The target is a Sigma 54 modulation protein/S30EA ribosomal protein from Spirochaetales: MTKNVSAVGFDFEKKQSDMIETKLKRIAYAEDLIVDFTMRVKYDKEYSFDATFNFRWGTQGHVTSRDYSFDAGLNKLMDTLDTKIKKEKDKIQDHTK

The starting binder is a nanobody: QWQLVESGGGLVQAGGSLRLSCTASGRVSGIYAMGWYRQTAGNEREWVAYIYNNGSTAYADSVKGRFTISRDNAKNTVYLQMNSLKPEDTAVYYCAAEVALSYTRTFRKLKESWGQGTPVTVSS

The two are predicted to dock like this:
């Protein structure tokens, strides 16, 4: 899995980039399921997180979150992301070909 | 020292098609992504579609299956083909580009740039 994380129009603080690296470990189990993962973070009154990820079988997932707190917004994103990955994995395992 | 130049907006009947173009003119390197947003009066800009430098695309649910984003790398140009247009698609469409200012292996700093917008009106 290739991982790309971007700050759009601002700089990540070291605490923020460290937290992102730590939280990305939550999807380490999906390393062989996802080809690429791209997260974009914007700040305008609050933080907006946008993540797009491509599965090996050709589908794309997309999740977002917003919060005035970076930590809360990132945690929400990671929770939604984990749920979405597991749902998509279950769909593939439940389909017989 | 560069700018986004949009074209292709106009008036079209419902069910019709338009093709928007956006060119990054001038001296620019490191474009990471380009795409479109749209805005109606009194509302925030709504994301429509993006194409990344690796060719991956992403679409808002409201336009999936009707709109197609594509790129001509030789011209630094992206296109938005809008088919089966609805009155709800009436908006000012803004081209956006994200340019990488710095990299690490995982992290990027991006600068977002905007075009001036091109109006699209879909009549019933």
């Amino acid at each position: 899995m290739t991982k790309n994380v971007s700050a759009v129009g601002f700089d990540f603080e070291k605490k923020q980039s460290d937290m992102i690296e730590t939280k990305l470990k939550r999807i380490a189990y999906a390393e062989d399921l996802i080809v690429d993962f791209t997260m974009r973070v914007k700040y305008d009154k609050e933080y907006s997180f946008d993540a797009t990820f491509n599965f090996r079988w050709g589908t794309q997932g997309h999740v977002t979150s917003r919060d005035y707190s970076f930590d809360a917004g990132l945690n929400k994103l990671m929770d939604t992301l984990d749920t979405k990955i597991k749902k998509e994995k279950d769909k593939i395992q439940d389909h017989t070909k | 020292q560069w700018q986004l130049v949009e074209s292709g907006g106009g008036l079209v009947q419902a069910g019709g098609s338009l093709r928007l173009s956006c060119t990054a003119s001038g001296r620019v390197s490191g474009i990471y992504a380009m795409g479109w947003y749209r805005q109606t009066a009194g509302n925030e800009r709504e994301w429509v579609a993006y194409i990344y430098n690796n060719g991956s695309t992403a679409y808002a649910d409201s336009v999936k299956g009707r709109f197609t984003i594509s790129r001509d790398n030789a011209k630094n140009t992206v296109y938005l083909q809008m088919n089966s247009l609805k009155p709800e698609d009436t908006a000012v469409y803004y081209c956006a580009a994200e340019v990488a200012l710095s990299y690490t292996r995982t992290f990027r700093k991006l600068k977002e740039s905007w075009g001036q917008g091109t109006p699209v009106t879909v009549s019933s």

The site is mostly beta sheet. The nanobody's CDR3 loop pairs backbone to backbone with target Val5, Ala7 and Gly9, much like an extra strand, while CDR2 and nearby framework residues lie over target Arg40, Lys42, Gln60 and His62. Numbering runs sequentially along each chain, without an antibody scheme. Every structure and effect here is a computed prediction, plausible but untested by experiment. Each step modifies the running best, initially the starting nanobody.

What does Y32L+S56N+T106Y+F107V, spanning all three CDRs, do? Predicted binding is far weaker, and the variant cannot be placed reliably. Binder Tyr32 and Ser56 only graze the target, but Phe107 sits among target Val5, Phe12, Ser17, Ile20 and Glu21. Valine may underfill that largely hydrophobic patch, though the bulky new tyrosine next door could also contribute.

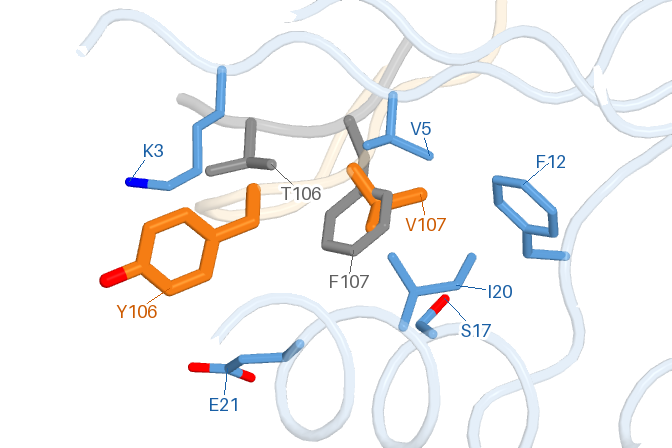
F107V+T106Y near target Lys3, Val5, Phe12 and Ile20, with old side chains gray, new ones orange and target residues blue. Each close-up shows one of several predicted models, with close polar atoms joined by dashes; only those that persist from model to model count as bonds in the text.

How does T106W+R108K, in CDR3, fare? It ranks far lower. Both original residues pair with the target backbone, and binder Arg108 also hydrogen-bonds to target Asn4. Lysine keeps the charge but lacks arginine's flat, branched tip, and tryptophan is much larger than threonine. With no dependable pose, the cause stays open.

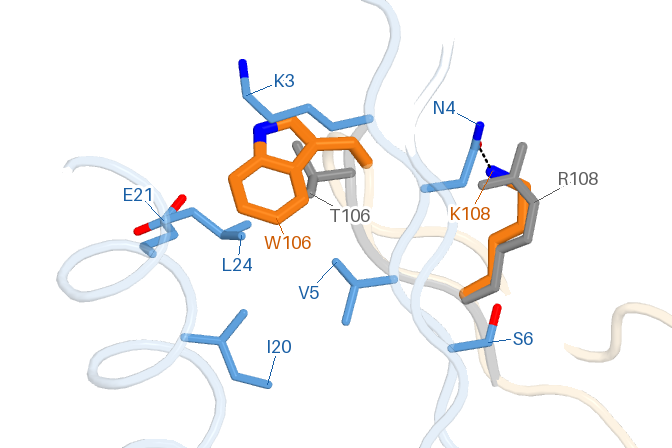
T106W+R108K beside target Lys3, Asn4, Val5 and Ser6.

What happens with R108V+K109R? Computed binding drops sharply, and no clear pose emerges. Valine probably lacks the reach of binder Arg108 across target Asn4 and Ser6. Binder Lys109 forms a salt bridge with target Asp11, which arginine could in principle keep, but conserving that charge is not enough here.

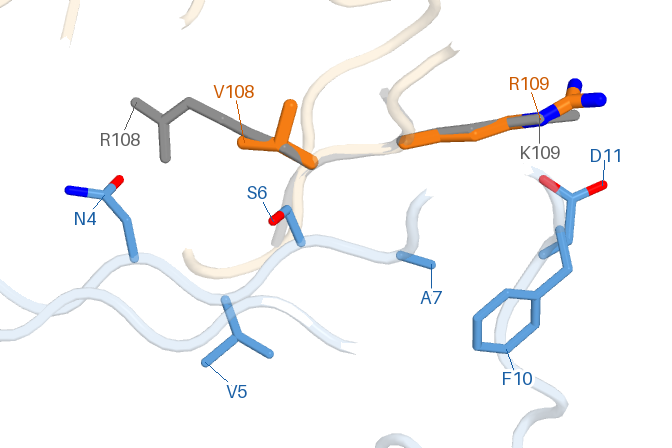
R108V+K109R with target Asn4, Ser6, Phe10 and Asp11.

Where does T106F+R108P rank? Far below the running best, with its placement uncertain. The backbone of binder Arg108 hydrogen-bonds to target Val5 and Ala7. Proline has no amide hydrogen to donate and fits poorly within a strand, so it plausibly disrupts this pairing, whatever the phenylalanine does.

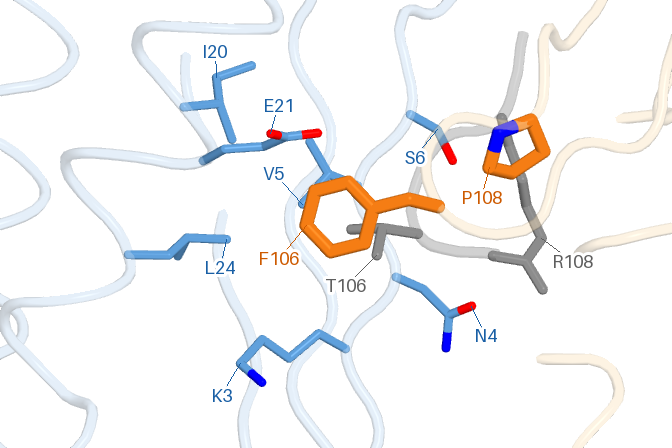
R108P+T106F alongside target Lys3 to Ser6, Glu21 and Leu24.

And T106L+R108M, at the same positions? This variant is predicted to bind more tightly and becomes the running best. Binder Leu106 keeps threonine's contacts with target Lys3 and Val5 and also reaches Asn4, Glu21 and Leu24. Binder Met108 gives up the hydrogen bond to target Asn4 but preserves the packing and strand pairing. Broader packing by leucine is a likely reason, although neither substitution is tested alone.

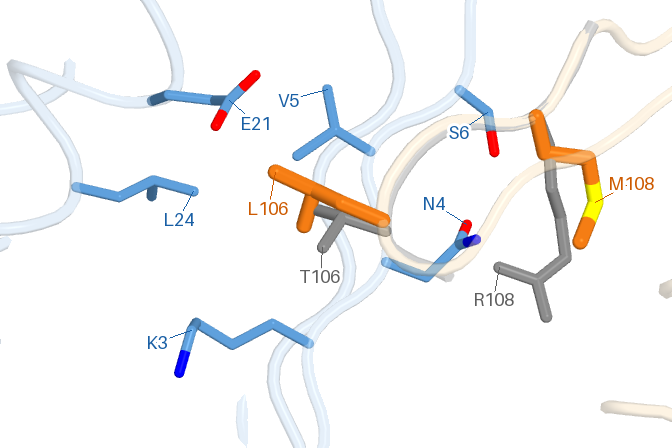
R108M+T106L against target Asn4, Ser6, Glu21 and Leu24.

What is the effect of F107W+E112M? Predicted binding is much weaker, and the complex has no trustworthy geometry. Tryptophan may be too large for the space binder Phe107 occupies beside target Val5 and Phe12. Methionine, being neutral, cannot replace the salt bridge from binder Glu112 to target Lys42.

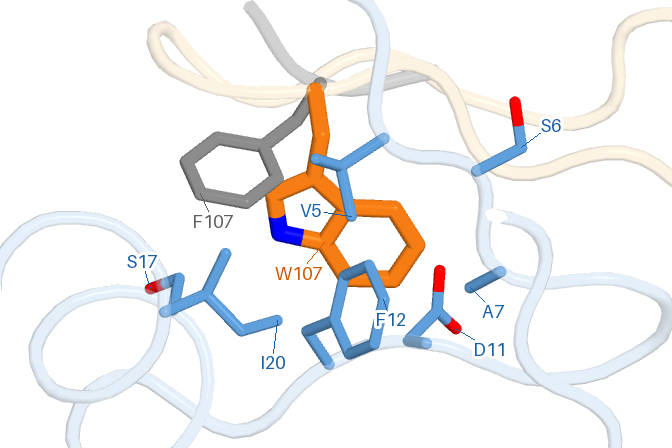
F107W laid onto the earlier design's pose, near target Val5, Phe12, Ser17 and Ile20.

How does G30N+S56L+L106I+M108F compare? It underperforms in silico. Binder Leu56 gains packing against target Thr52 and Gln60, but Ile106 loses leucine's reach to target Asn4, Glu21 and Leu24, which may outweigh that gain. Binder Phe108 makes the same contacts as methionine, and position 30 in CDR1 has no lasting contact either way.

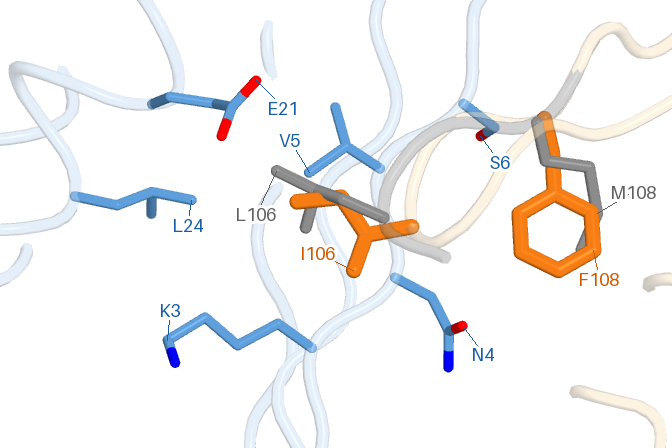
L106I+M108F with target Lys3, Asn4, Ser6, Glu21 and Leu24.

What comes of S56Y+A58Y+R105E+L110R? Computed binding falls steeply, leaving no credible pose. Binder Leu110 rests against target Ser6 and Val8, and arginine would bring a charge into that contact. The tyrosines may also crowd CDR2, where Ala58 meets target Thr52, while R105E reverses a charge only lightly in touch with target Lys3.

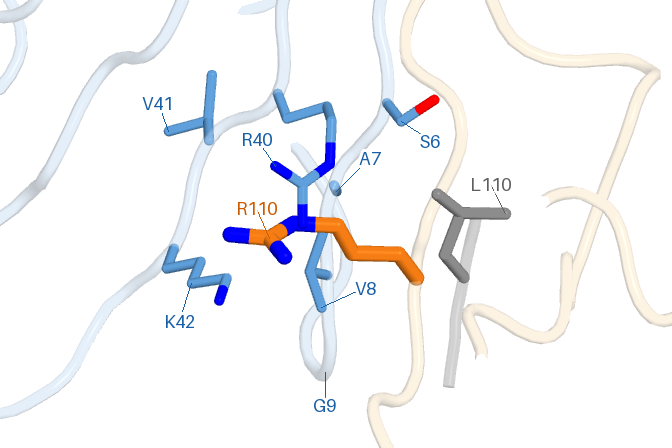
L110R superimposed on the earlier design's pose, with target Ser6, Val8, Arg40 and Lys42.

Which way does Y59S+M108L move the design? It is predicted to bind more weakly. In CDR2, Ser59 loses the backbone hydrogen bond that Tyr59 makes to target Gln60 and merely brushes that residue. Binder Leu108 retains methionine's contacts, so the visible loss is in CDR2, though leucine may still have a cost.

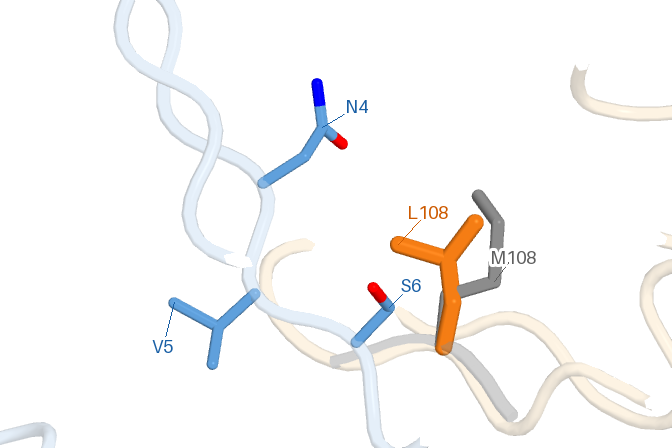
M108L next to target Asn4, Val5 and Ser6.

What about Y59W+F107Y? Computed binding goes up, and both substitutions enter the running best. Binder Trp59 keeps the backbone bond to target Gln60 and adds packing there. Binder Tyr107 stays against target Val5 and Phe12, trades the helix contacts for Ala7, and hydrogen-bonds to the Phe12 backbone. A ring with a polar tip seems to suit a hydrophobic patch bordered by available backbone.

The neighbours adjust too. Binder Leu106 loses target Lys3 and Val5, backbone pairing included, and meets Ser17, while binder Lys109 picks up target Phe10.

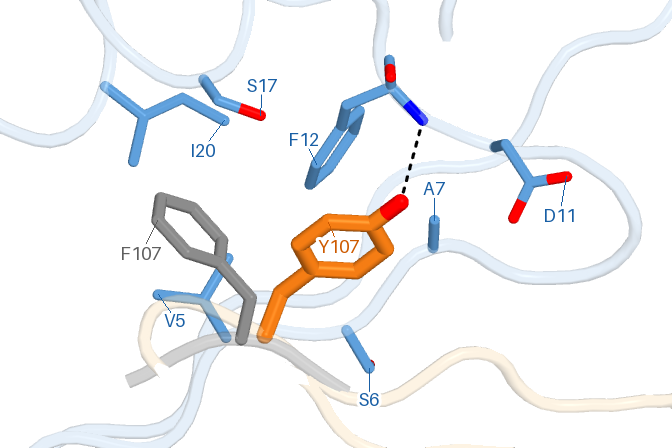
F107Y among target Val5, Ala7, Phe12 and Ser17.

How does S56L+A100I+Y103R+L106T perform? It outperforms the running best in silico and replaces it. Where binder Ser56 only skims target Asp36, leucine lies against target Thr52, Phe53, Asn54 and Gln60. Binder Tyr32 gains a hydrogen bond to target Thr38, and binder Tyr52 gains packing with target Arg40 and Thr52.

In exchange, binder Trp59 lets go of target Gln60, and the restored Thr106 makes only faint contact. CDR3 positions 100 and 103 have no steady partner before or after. Fuller coverage of the sheet probably explains the gain, though S56L also appears in a lower-ranked combination and cannot take sole credit.

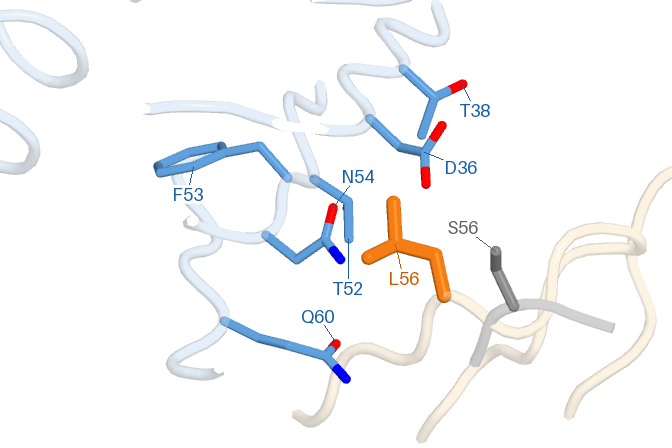
S56L over target Asp36, Thr52, Phe53, Asn54 and Gln60.

What follows from M108K+K109Y? The variant ranks far lower. The backbone at binder position 108 now pairs with target Lys3 and Val5 instead of Val5 and Ala7, so the strand has slipped in register. Binder Tyr109 lies against target Ala7 and Phe12, without the salt bridge to Asp11. Binder Tyr32, Tyr52 and Leu56 also lose contacts, suggesting that the disturbance spreads beyond CDR3.

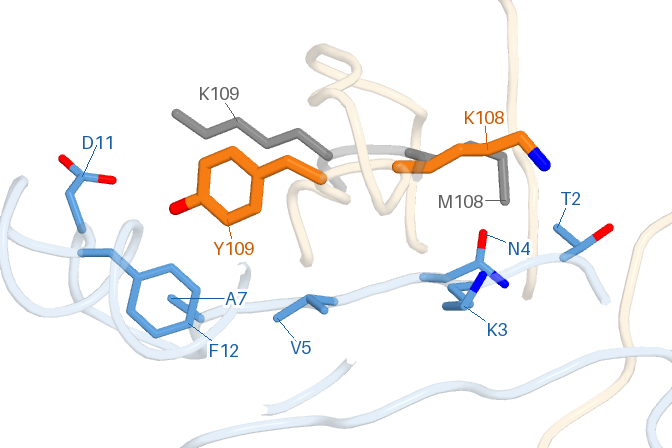
M108K+K109Y with the old binder laid onto the new pose, near target Lys3, Val5, Ala7, Asp11 and Phe12.

What does Y52Q+Y107D change? Predicted binding is far weaker. Binder Gln52 offers a hydrogen bond to target Thr38 in place of tyrosine's packing across Thr38, Arg40 and Thr52, and binder Tyr32 loses its own bond there. Binder Asp107 bonds to target Ser17 and still touches Phe12, but gives up Val5, Ala7 and the bond to the backbone. The new polar contacts apparently cannot compensate for the missing rings.

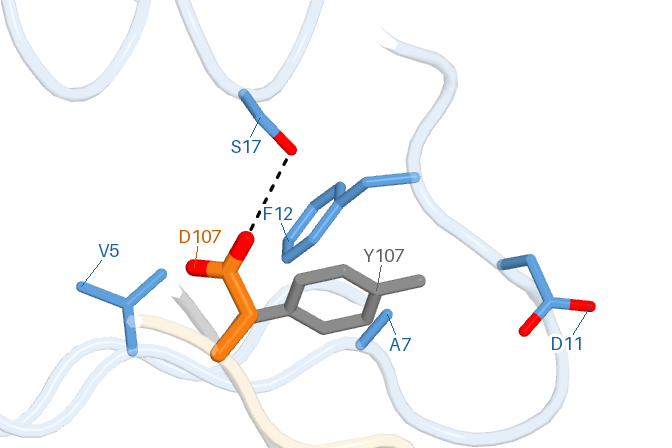
Y107D with target Val5, Ala7, Phe12 and Ser17.

Where does M108Y+K109Y land? It underperforms heavily in silico. Binder Tyr108 holds the register and the contact with target Ser6. Binder Tyr109 still touches target Asp11, but loses the salt bridge and the packing against Phe10, a plausible source of the drop. Elsewhere, binder Tyr107 swaps target Ala7 for Ser17, and binder Tyr32 and Tyr52 lose contacts.

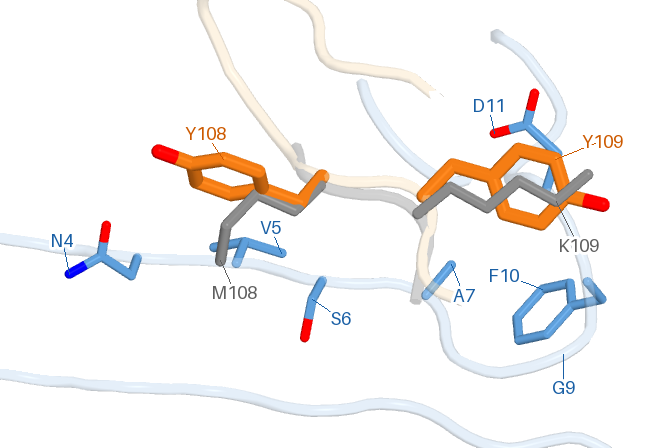
M108Y+K109Y along target Ser6, Ala7, Phe10 and Asp11.

How does the design respond to Y52A+L110V? Computed binding goes down a long way, and the pose shifts. Binder Ala52 keeps none of tyrosine's contacts with the sheet. Binder Val110 retains the strand pairing and target Val8 but loses Ser6. Binder Thr57 also loses its backbone bond to target Gln60, and binder Glu98 leaves target Val8, so the larger side chains may help seat the nanobody.

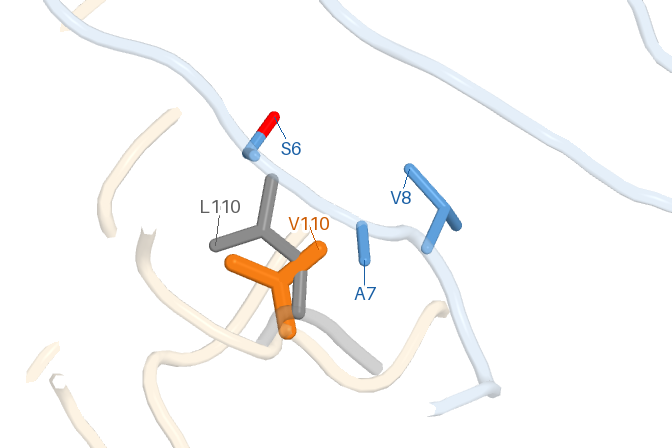
L110V beside target Ser6, Ala7 and Val8.

What is the result of Y52V+T57L, both in CDR2? The variant is predicted to bind more weakly. Binder Val52 makes no steady contact, presumably being too short to span the sheet as tyrosine does. Binder Leu57 keeps the backbone bond to target Gln60 but has no hydroxyl for threonine's side-chain bond. A new hydrogen bond from binder Tyr50 to target Thr52 does not appear to repay these losses.

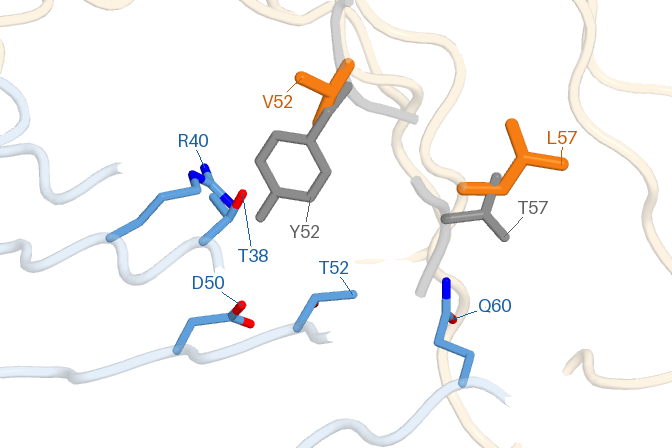
Y52V+T57L facing target Thr38, Arg40, Thr52 and Gln60.

How does K109F+L110P turn out? It ranks much lower, with no reliable arrangement of the complex. Phenylalanine cannot form the salt bridge to target Asp11. Proline removes a backbone donor where binder Leu110 pairs with target Ala7 and Gly9. Either could loosen this end of the paired strand.

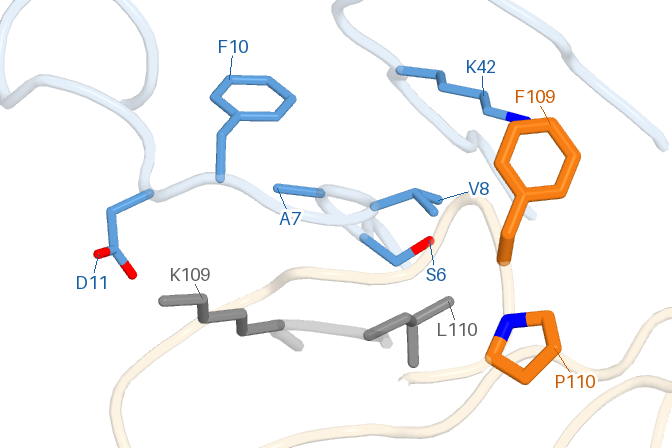
K109F+L110P placed on the earlier design's pose, near target Ala7, Val8, Phe10 and Asp11.

What does Y107A+L110V do? Predicted binding is much weaker. Binder Ala107 still touches target Val5 and Phe12 but loses Ala7 and the hydrogen bond, whereas binder Val110 keeps leucine's contacts. That points tentatively to the missing tyrosine. Binder Tyr32, Tyr52 and Leu56 lose contacts as well, although Trp59 regains target Gln60 and binder Glu112 adds a salt bridge to target Arg40.

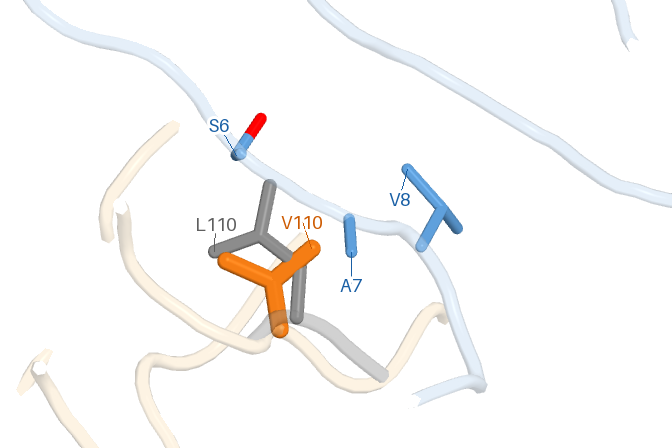
L110V against target Ser6, Ala7 and Val8.

The best design overall carries S56L+Y59W+A100I+Y103R+F107Y+R108M, with position 106 back at its original threonine. It ranks far higher than the start, and its interface is predicted with moderate confidence.

Its sequence is: QWQLVESGGGLVQAGGSLRLSCTASGRVSGIYAMGWYRQTAGNEREWVAYIYNNGLTAWADSVKGRFTISRDNAKNTVYLQMNSLKPEDTAVYYCAAEVILSRTRTYMKLKESWGQGTPVTVSS

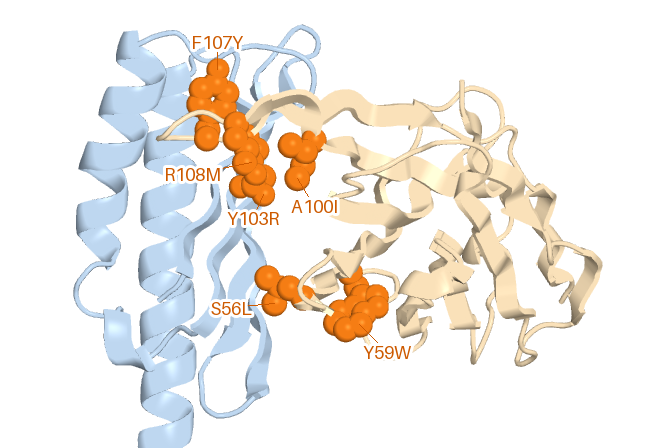
The whole final complex, with the target pale blue, the binder pale orange and side chains that differ from the start as orange spheres.

For this target, the predictions favor a CDR3 that extends the sheet, with binder positions 108 and 110 pairing in register with target Val5, Ala7 and Gly9. Along that binder strand they favor tyrosine at 107 for packing and a hydrogen bond at target Phe12, flexible, uncharged methionine at 108, lysine at 109 opposite target Asp11, and leucine at 110 over target Ser6 and Val8. Binder position 106 accepts threonine or leucine, depending on its surroundings. Acidic side chains at binder positions 98 and 112 complement target Arg40 and Lys42.

On the face of the sheet, the favored binder has an aromatic Tyr52 across target Thr38, Arg40 and Thr52, with a hydrophobic Leu56 beside it in CDR2. Binder Tyr32 and Thr57 supply hydrogen bonds to target Thr38 and Gln60, while binder Trp47, Tyr50 and Ala58 add packing.

The predictions disfavor proline in the paired strand, aromatics at binder positions 106 or 109, a much smaller or larger residue at 107, a shortened side chain at 52, and loss of the salt bridges. Because every step combines substitutions, these preferences are inferences from groups of changes.